# Editing a nanobody against a DUF4404 protein

The starting design was a nanobody (VHH) set against a helical surface of a DUF4404 domain-containing protein from Chlorobiaceae. Every structure and change in binding described here was computed, not measured.

Target sequence: MEKQRLRELLKQLHQELEQTNTVDESTGEVLADLKEDINRLVQEETTIEDEQEGLTERLNDAVGHFEEDHPKLSMVMQHVLDSLARMGF

Starting nanobody: DVQLVESGGGLVQAGGSLRLSCAASGFTISSYFMYWGRQAPGKGREWVSFISSYLERTAYASSVKGRFTISRDNAKNTLYLQMNNLKPEDTALYYCAKEEPTGLGGFDYSWGQGTQVTVSS

The predicted pose of the binder on its target:
Amino acid sequence: MEKQRLRELLKQLHQELEQTNTVDESTGEVLADLKEDINRLVQEETTIEDEQEGLTERLNDAVGHFEEDHPKLSMVMQHVLDSLARMGF
Amino acid sequence: DVQLVESGGGLVQAGGSLRLSCAASGFTISSYFMYWGRQAPGKGREWVSFISSYLERTAYASSVKGRFTISRDNAKNTLYLQMNNLKPEDTALYYCAKEEPTGLGGFDYSWGQGTQVTVSS
């Protein structure tokens, strides 16, 4: 089921974000923003339907920041983007 | 049965090009993230590239970006890796892989047996 798959991916993204460190200030700001957004979704304090547009935009911007230095994190982000697209977002 | 059969490897001079193929059977490649990885002698396996399933987005390791291109032909159920401007450092056994659903949110993979690429200086 697509919604269950997406929630599993979001939990994995949350774990990867929590374990990611960077010294680059701009990447650190992207990381912090993503951590906050993903935490709210994982804790079910908001819904995917309400957050999907902002999440999609933020993930699209973030992939390039992490691709070279954090390939596993970037890969999980791409799974989330692919799952959102399958759901019509 | 899931099968992945790589081909197209060989001996090539530095600066040359090769195109690897990965013929898939037992599943539809467009339904899964598909990967290329490589393993040089005495080293661990290194991811090289992937293509996402629905969006068809591509990503590359920094060591190959700009030189390698992943693609697929859904009608032939075949994954490709176009390798240009090859370097001796690209010498490795190259594998394609299919993601395996785990039900636990993790990533697991089915790998082919690999095709050898040897780049001479």

Numbering runs sequentially along each chain, without an antibody scheme. In the starting model, binder residues S52, S53, Y54 and L55 of CDR2 all hydrogen-bonded to target D82. The binder's aromatic F33, Y35, W47 and F50 lay along the target helix from P71 to D82, and framework K65 formed a salt bridge with target E67. In CDR3, E99 paired with target R5 and hydrogen-bonded to H79, while binder F107 rested against target L9, Q12, V76 and H79.

## 1. S31D

The CDR1 edit S31D left predicted binding unchanged and was not kept. Serine only grazed target R86, and aspartate did the same. A negative charge near an arginine can form a salt bridge, but none appeared at this edge of the interface.

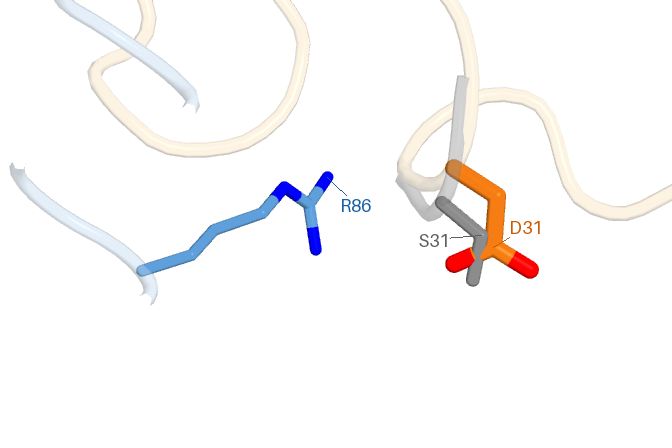
S31D beside target R86, with the old side chain gray, the new one orange and the target residue blue. The close-ups each come from a single predicted structure, whose polar contacts are dashed; a bond that most other predictions lack is treated as absent in the text.

## 2. E99Q

With E99Q in CDR3, computed binding went up, and this became the working design. Glutamine gave up the salt bridge to target R5 but kept the hydrogen bond to H79. Binder P101 now settled against target L9 and H79, and the backbone of binder G103 bonded to target Q12, although binder Y35 and F107 loosened from target M75 and L9, respectively. Removing the charge may have let the loop sit better, outweighing the lost ion pair.

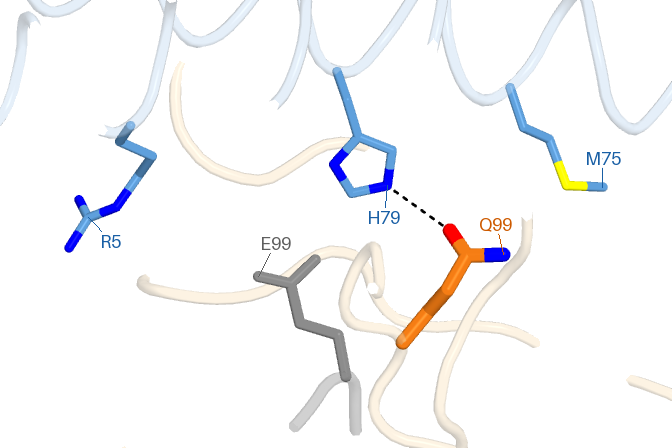
E99Q with target R5, M75 and H79.

## 3. S53L

The design carrying S53L in CDR2 underperformed the working design in silico and was set aside. Serine's hydrogen bond to target D82 was exchanged for leucine's contact with target R86. A bulky hydrocarbon probably suited this charged patch poorly.

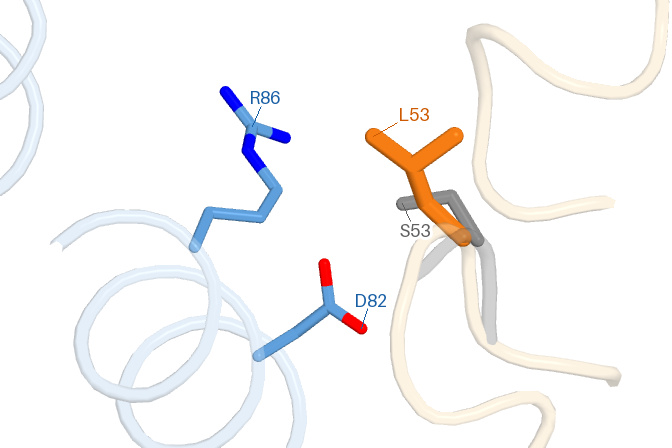
S53L with target D82 and R86.

## 4. F107L

F107L in CDR3 reduced predicted binding, so phenylalanine stayed. Its ring had covered target M75, V76 and H79, whereas leucine found no lasting partner. Binder P101 and G103 also lost their contacts, and new ones from binder Y35 and L104 did not compensate. Being hydrophobic was apparently not enough: the broad, flat ring may also have positioned the rest of the loop.

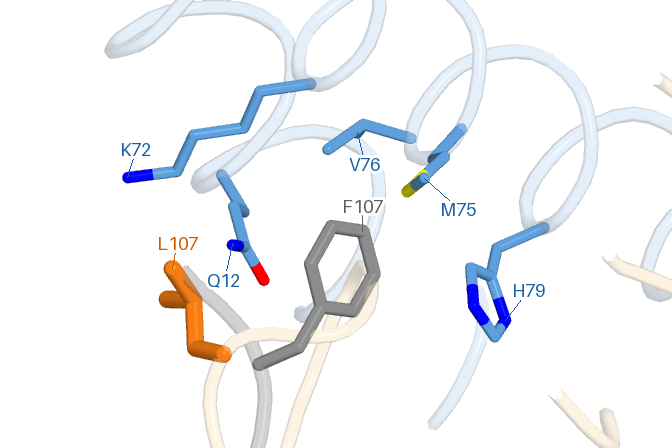
F107L with target Q12, K72, M75, V76 and H79.

## 5. Y54F and A59K

Computed binding went down when Y54F and A59K were combined in CDR2, and neither was kept. Like tyrosine, phenylalanine lay against target A85 and R86 and bonded to D82 through its backbone. Lysine turned alanine's faint contact with target E67 into a salt bridge, but binder W47 came away from target P71 and M75, and binder R57 lost its bond to target Q78. The longer side chain may have disturbed its neighbours, though neither edit was tested alone.

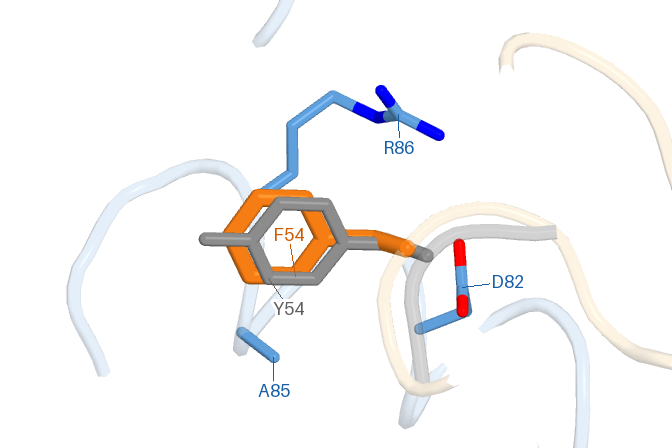
Y54F with target D82, A85 and R86.

## 6. L55R and G105N

Pairing L55R in CDR2 with G105N in CDR3 sharply reduced predicted binding, and both were dropped. Leucine had nestled against target L81, D82 and A85, with a backbone hydrogen bond to D82. Arginine retained only the A85 contact. Binder position 105 stayed peripheral, skimming target Q12, Q15 and E16 as glycine and K72 as asparagine. The lost leucine contacts offer the more visible explanation, but replacing a flexible glycine could also have strained CDR3.

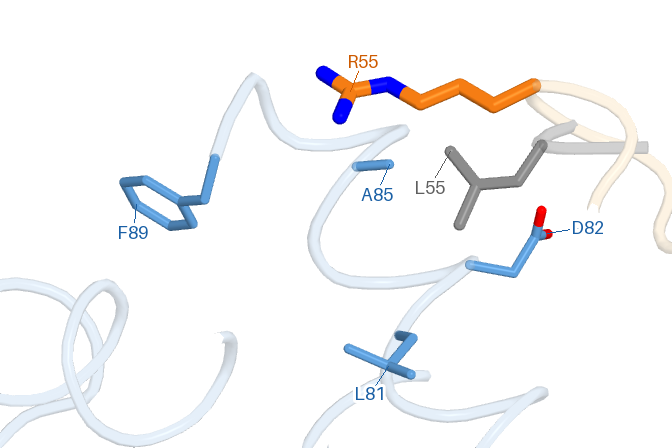
L55R with target L81, D82, A85 and F89.

## 7. R57N and Q99L

A design with R57N in CDR2 and Q99L in CDR3 roughly matched the working design in silico and did not replace it. Asparagine kept arginine's hydrogen bond to target Q78 but not the one to N60. Leucine traded glutamine's bond to target H79 for nonpolar contact with M75. Elsewhere, binder A59 and Y60 engaged target E67, while binder W47 left target M75. The gains and losses seemed to balance.

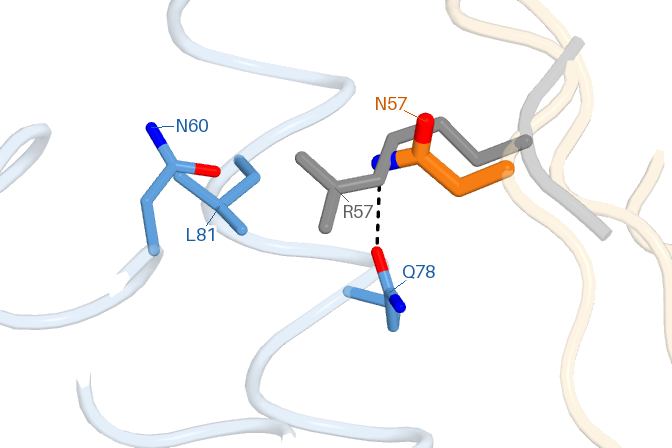
R57N with target N60, Q78 and L81.

## 8. P101T

Predicted binding was reduced by P101T in CDR3, and the edit was discarded. Proline had leaned on target L9 and H79, but threonine made no consistent contact. The backbone bonds from binder G103 and G106 to target Q12 disappeared too. Proline's ring restricts the backbone, so it plausibly supplied both a contact surface and a useful loop shape.

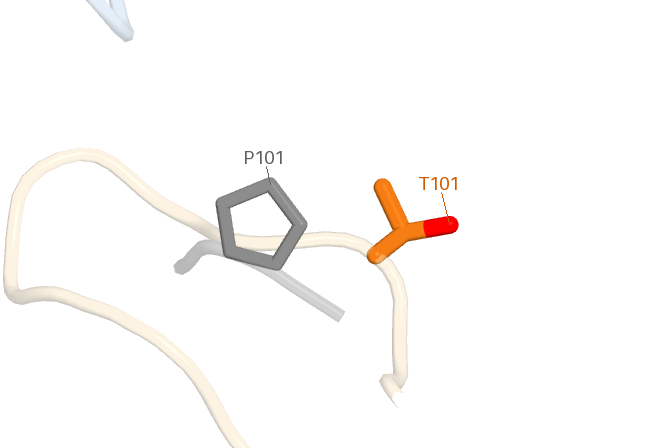
P101T, with the old binder laid onto the new pose and no target residue close enough to draw.

## 9. A59H and P101Q

The combination of A59H in CDR2 and P101Q in CDR3 underperformed in silico by a wide margin and was not adopted. Histidine pressed against target E67 and hydrogen-bonded to it, where alanine had hardly reached. Glutamine, however, lost proline's hold on target L9 and H79, and the loop's backbone bonds to target Q12 again vanished. The resemblance to P101T suggests that losing proline mattered, although A59H may have added to the cost.

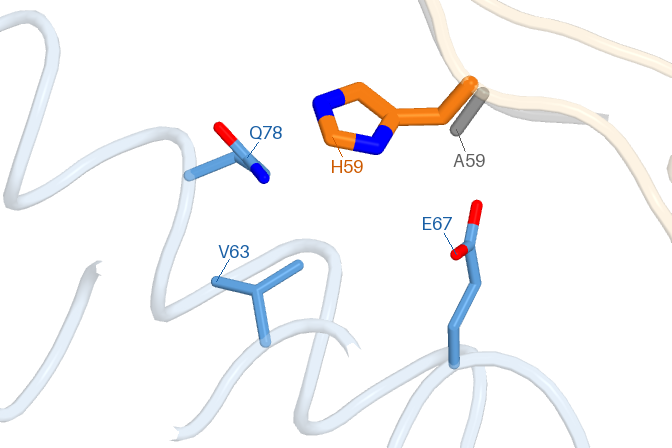
A59H with target V63, E67 and Q78.

## 10. S53G and Q99E

S53G together with the reversion Q99E sent computed binding down, leaving the working design as it was. Glycine lacked serine's hydrogen bond to target D82. Glutamate recovered its salt bridge with target R5, while binder P101 shifted from target L9 and H79 to R5, and binder G103 let go of target Q12. This largely reversed the rearrangement in design 2, again suggesting that glutamate seated CDR3 less well, though S53G could have contributed.

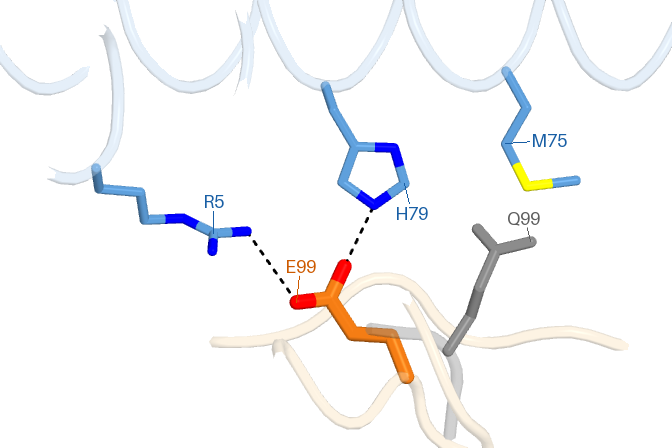
Q99E with target R5, M75 and H79.

## 11. R57N and Q99H

When R57N was paired with Q99H, predicted binding was reduced, and the pair was set aside. Asparagine again bonded to target Q78 but not N60. Histidine preserved the hydrogen bond to target H79 and added close contact with M75 and H79, so the contacts do not readily explain the decline. Since design 7 also carried R57N, histidine appeared less suitable than leucine at binder position 99.

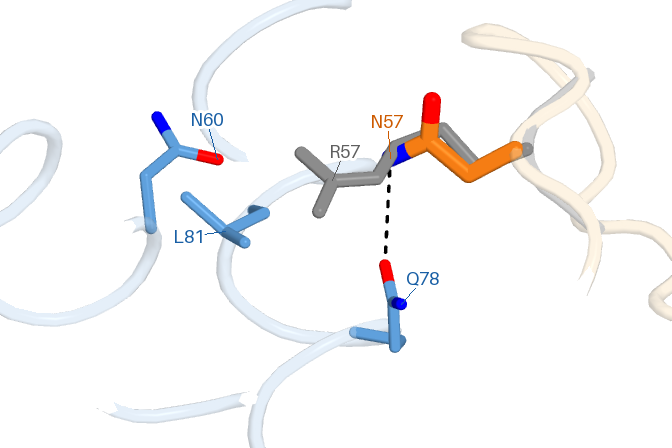
R57N near target N60, Q78 and L81.

## 12. Y35G

Y35G in CDR1 left computed binding about level and was not carried forward. In the working design, tyrosine only brushed target M75. Glycine made no stable contact, while binder S52 gained a hydrogen bond to target D82. This large aromatic residue apparently contributed little to the modelled interface.

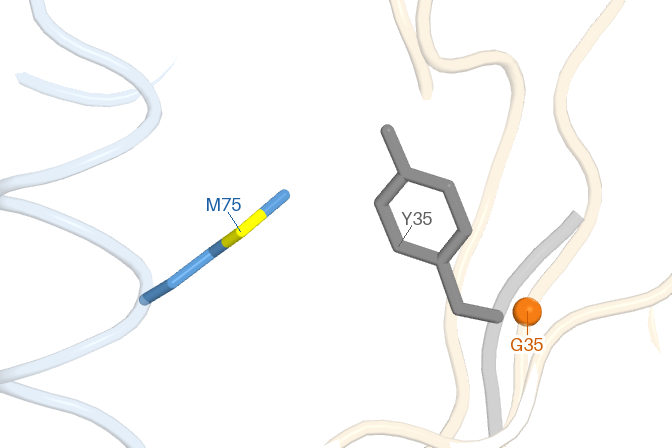
Y35G with target M75.

## 13. F107T

Computed binding went down steeply with F107T, which was rejected. The small, polar threonine held none of the ring's contacts with target M75, V76 and H79. As with F107L, binder P101 and G103 also disengaged. Both results pointed to phenylalanine as an anchor for CDR3, with threonine offering even less nonpolar surface than leucine.

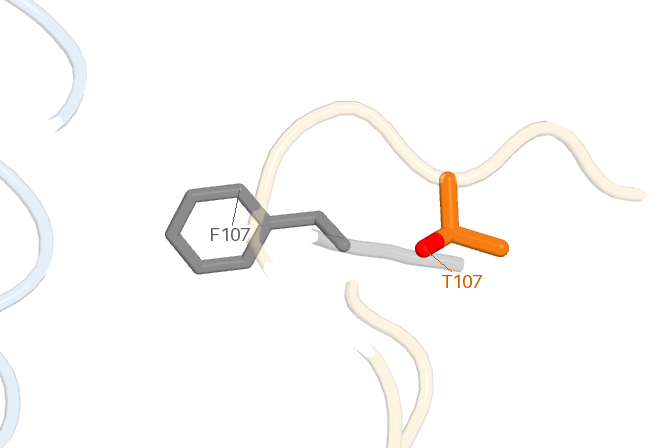
F107T, with the old binder overlaid on the new pose and no target residue near enough to show.

## 14. S53A and Q99V

The design combining S53A and Q99V outperformed the working design in silico and took its place. Alanine gave up serine's hydrogen bond and only skimmed target D82. Valine exchanged glutamine's bond to target H79 for contact with M75, which binder F33 now also reached as binder W47 withdrew. Binder A59 and the backbone of Y60 engaged target E67. A compact hydrophobic side chain plausibly suited the methionine, but neither edit was isolated, so the gain belongs to the pair.

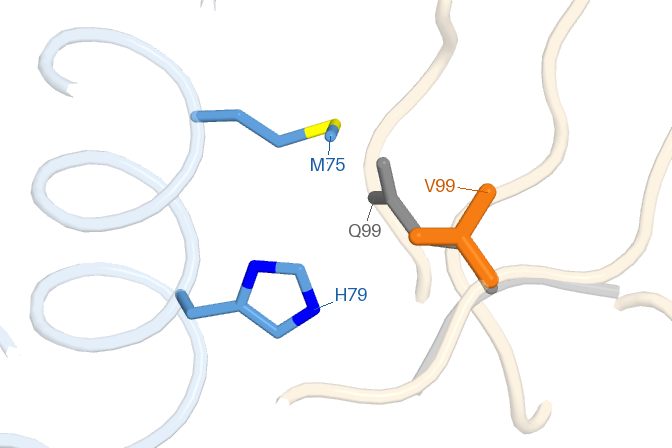
Q99V with target M75 and H79.

## 15. R57N

Made alone on the new working design, R57N left predicted binding unchanged, and arginine was retained. Asparagine lost the bond to target N60 but still bonded to Q78 and now lay against it. Binder F50 gained contact with target S74, while binder F107 lost target K72. Arginine's long reach therefore seemed dispensable.

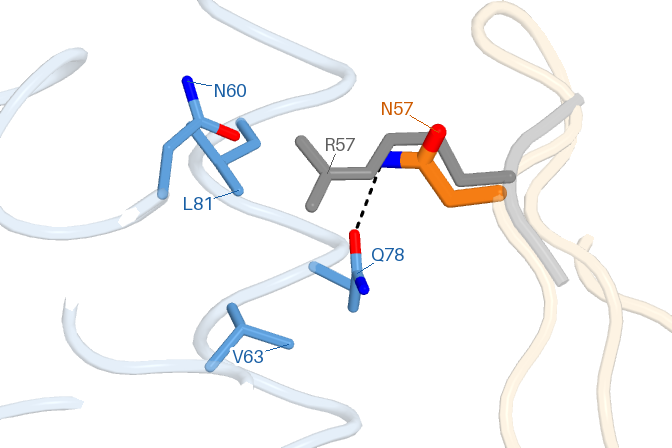
R57N with target N60, V63, Q78 and L81.

## 16. S52T

The CDR2 edit S52T performed on a par with the working design in silico and was not kept. Serine had only a glancing contact with target D82, while threonine, with its extra methyl group, rested against target Q78. The added bulk was accommodated without evident benefit.

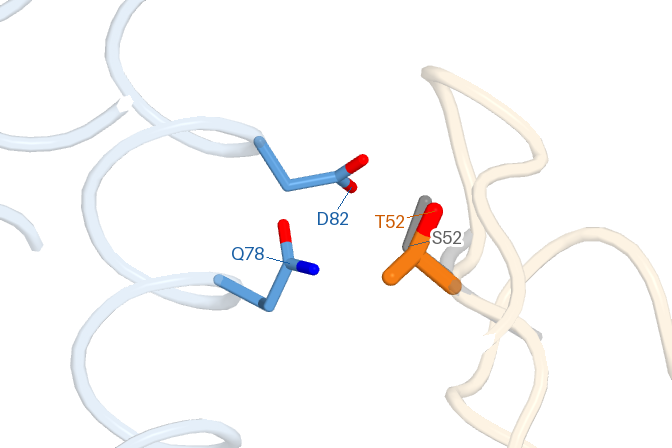
S52T with target Q78 and D82.

## The final design and what the target wants

The best design overall was design 14, which differed from the start by S53A and E99V. Its predicted binding was greatly improved over the starting design, although the modelled interface was only moderately confident.

Final nanobody: DVQLVESGGGLVQAGGSLRLSCAASGFTISSYFMYWGRQAPGKGREWVSFISAYLERTAYASSVKGRFTISRDNAKNTLYLQMNNLKPEDTALYYCAKVEPTGLGGFDYSWGQGTQVTVSS

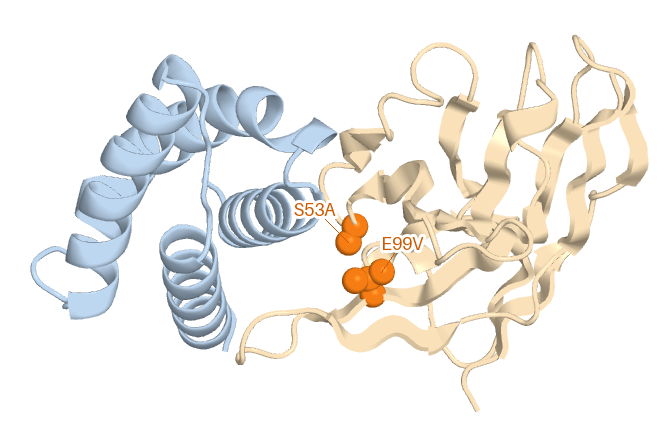
The final complex, with the target pale blue, the binder pale orange and the side chains changed by S53A and E99V as orange spheres.

The predictions favor a binder whose CDR3 places an aromatic F107 over target M75, V76 and H79, a rigid P101 against target L9 and H79, and the backbones of G103 and G106 within bonding reach of target Q12. At binder position 99 they favor glutamine over glutamate, with the best result coming from valine there alongside a small alanine at 53. In CDR2, they favor keeping hydrophobic L55 against target L81 and A85, with the backbones of binder residues 54 and 55 bonded to target D82. Binder F33, W47, F50 and K65 complete the modelled interface but were never edited, while positions 31, 35, 52 and 57 tolerated the single edits tried.

The predictions argue against shrinking binder F107, replacing P101 or putting a bulky leucine at 53, and, less certainly, against arginine at 55 or histidine at 99. They also give no reason to chase extra salt bridges, since designs that gained one to target R5 or E67 lost contacts elsewhere and fared worse. On this surface, they favor close nonpolar fit and preserved backbone hydrogen bonds.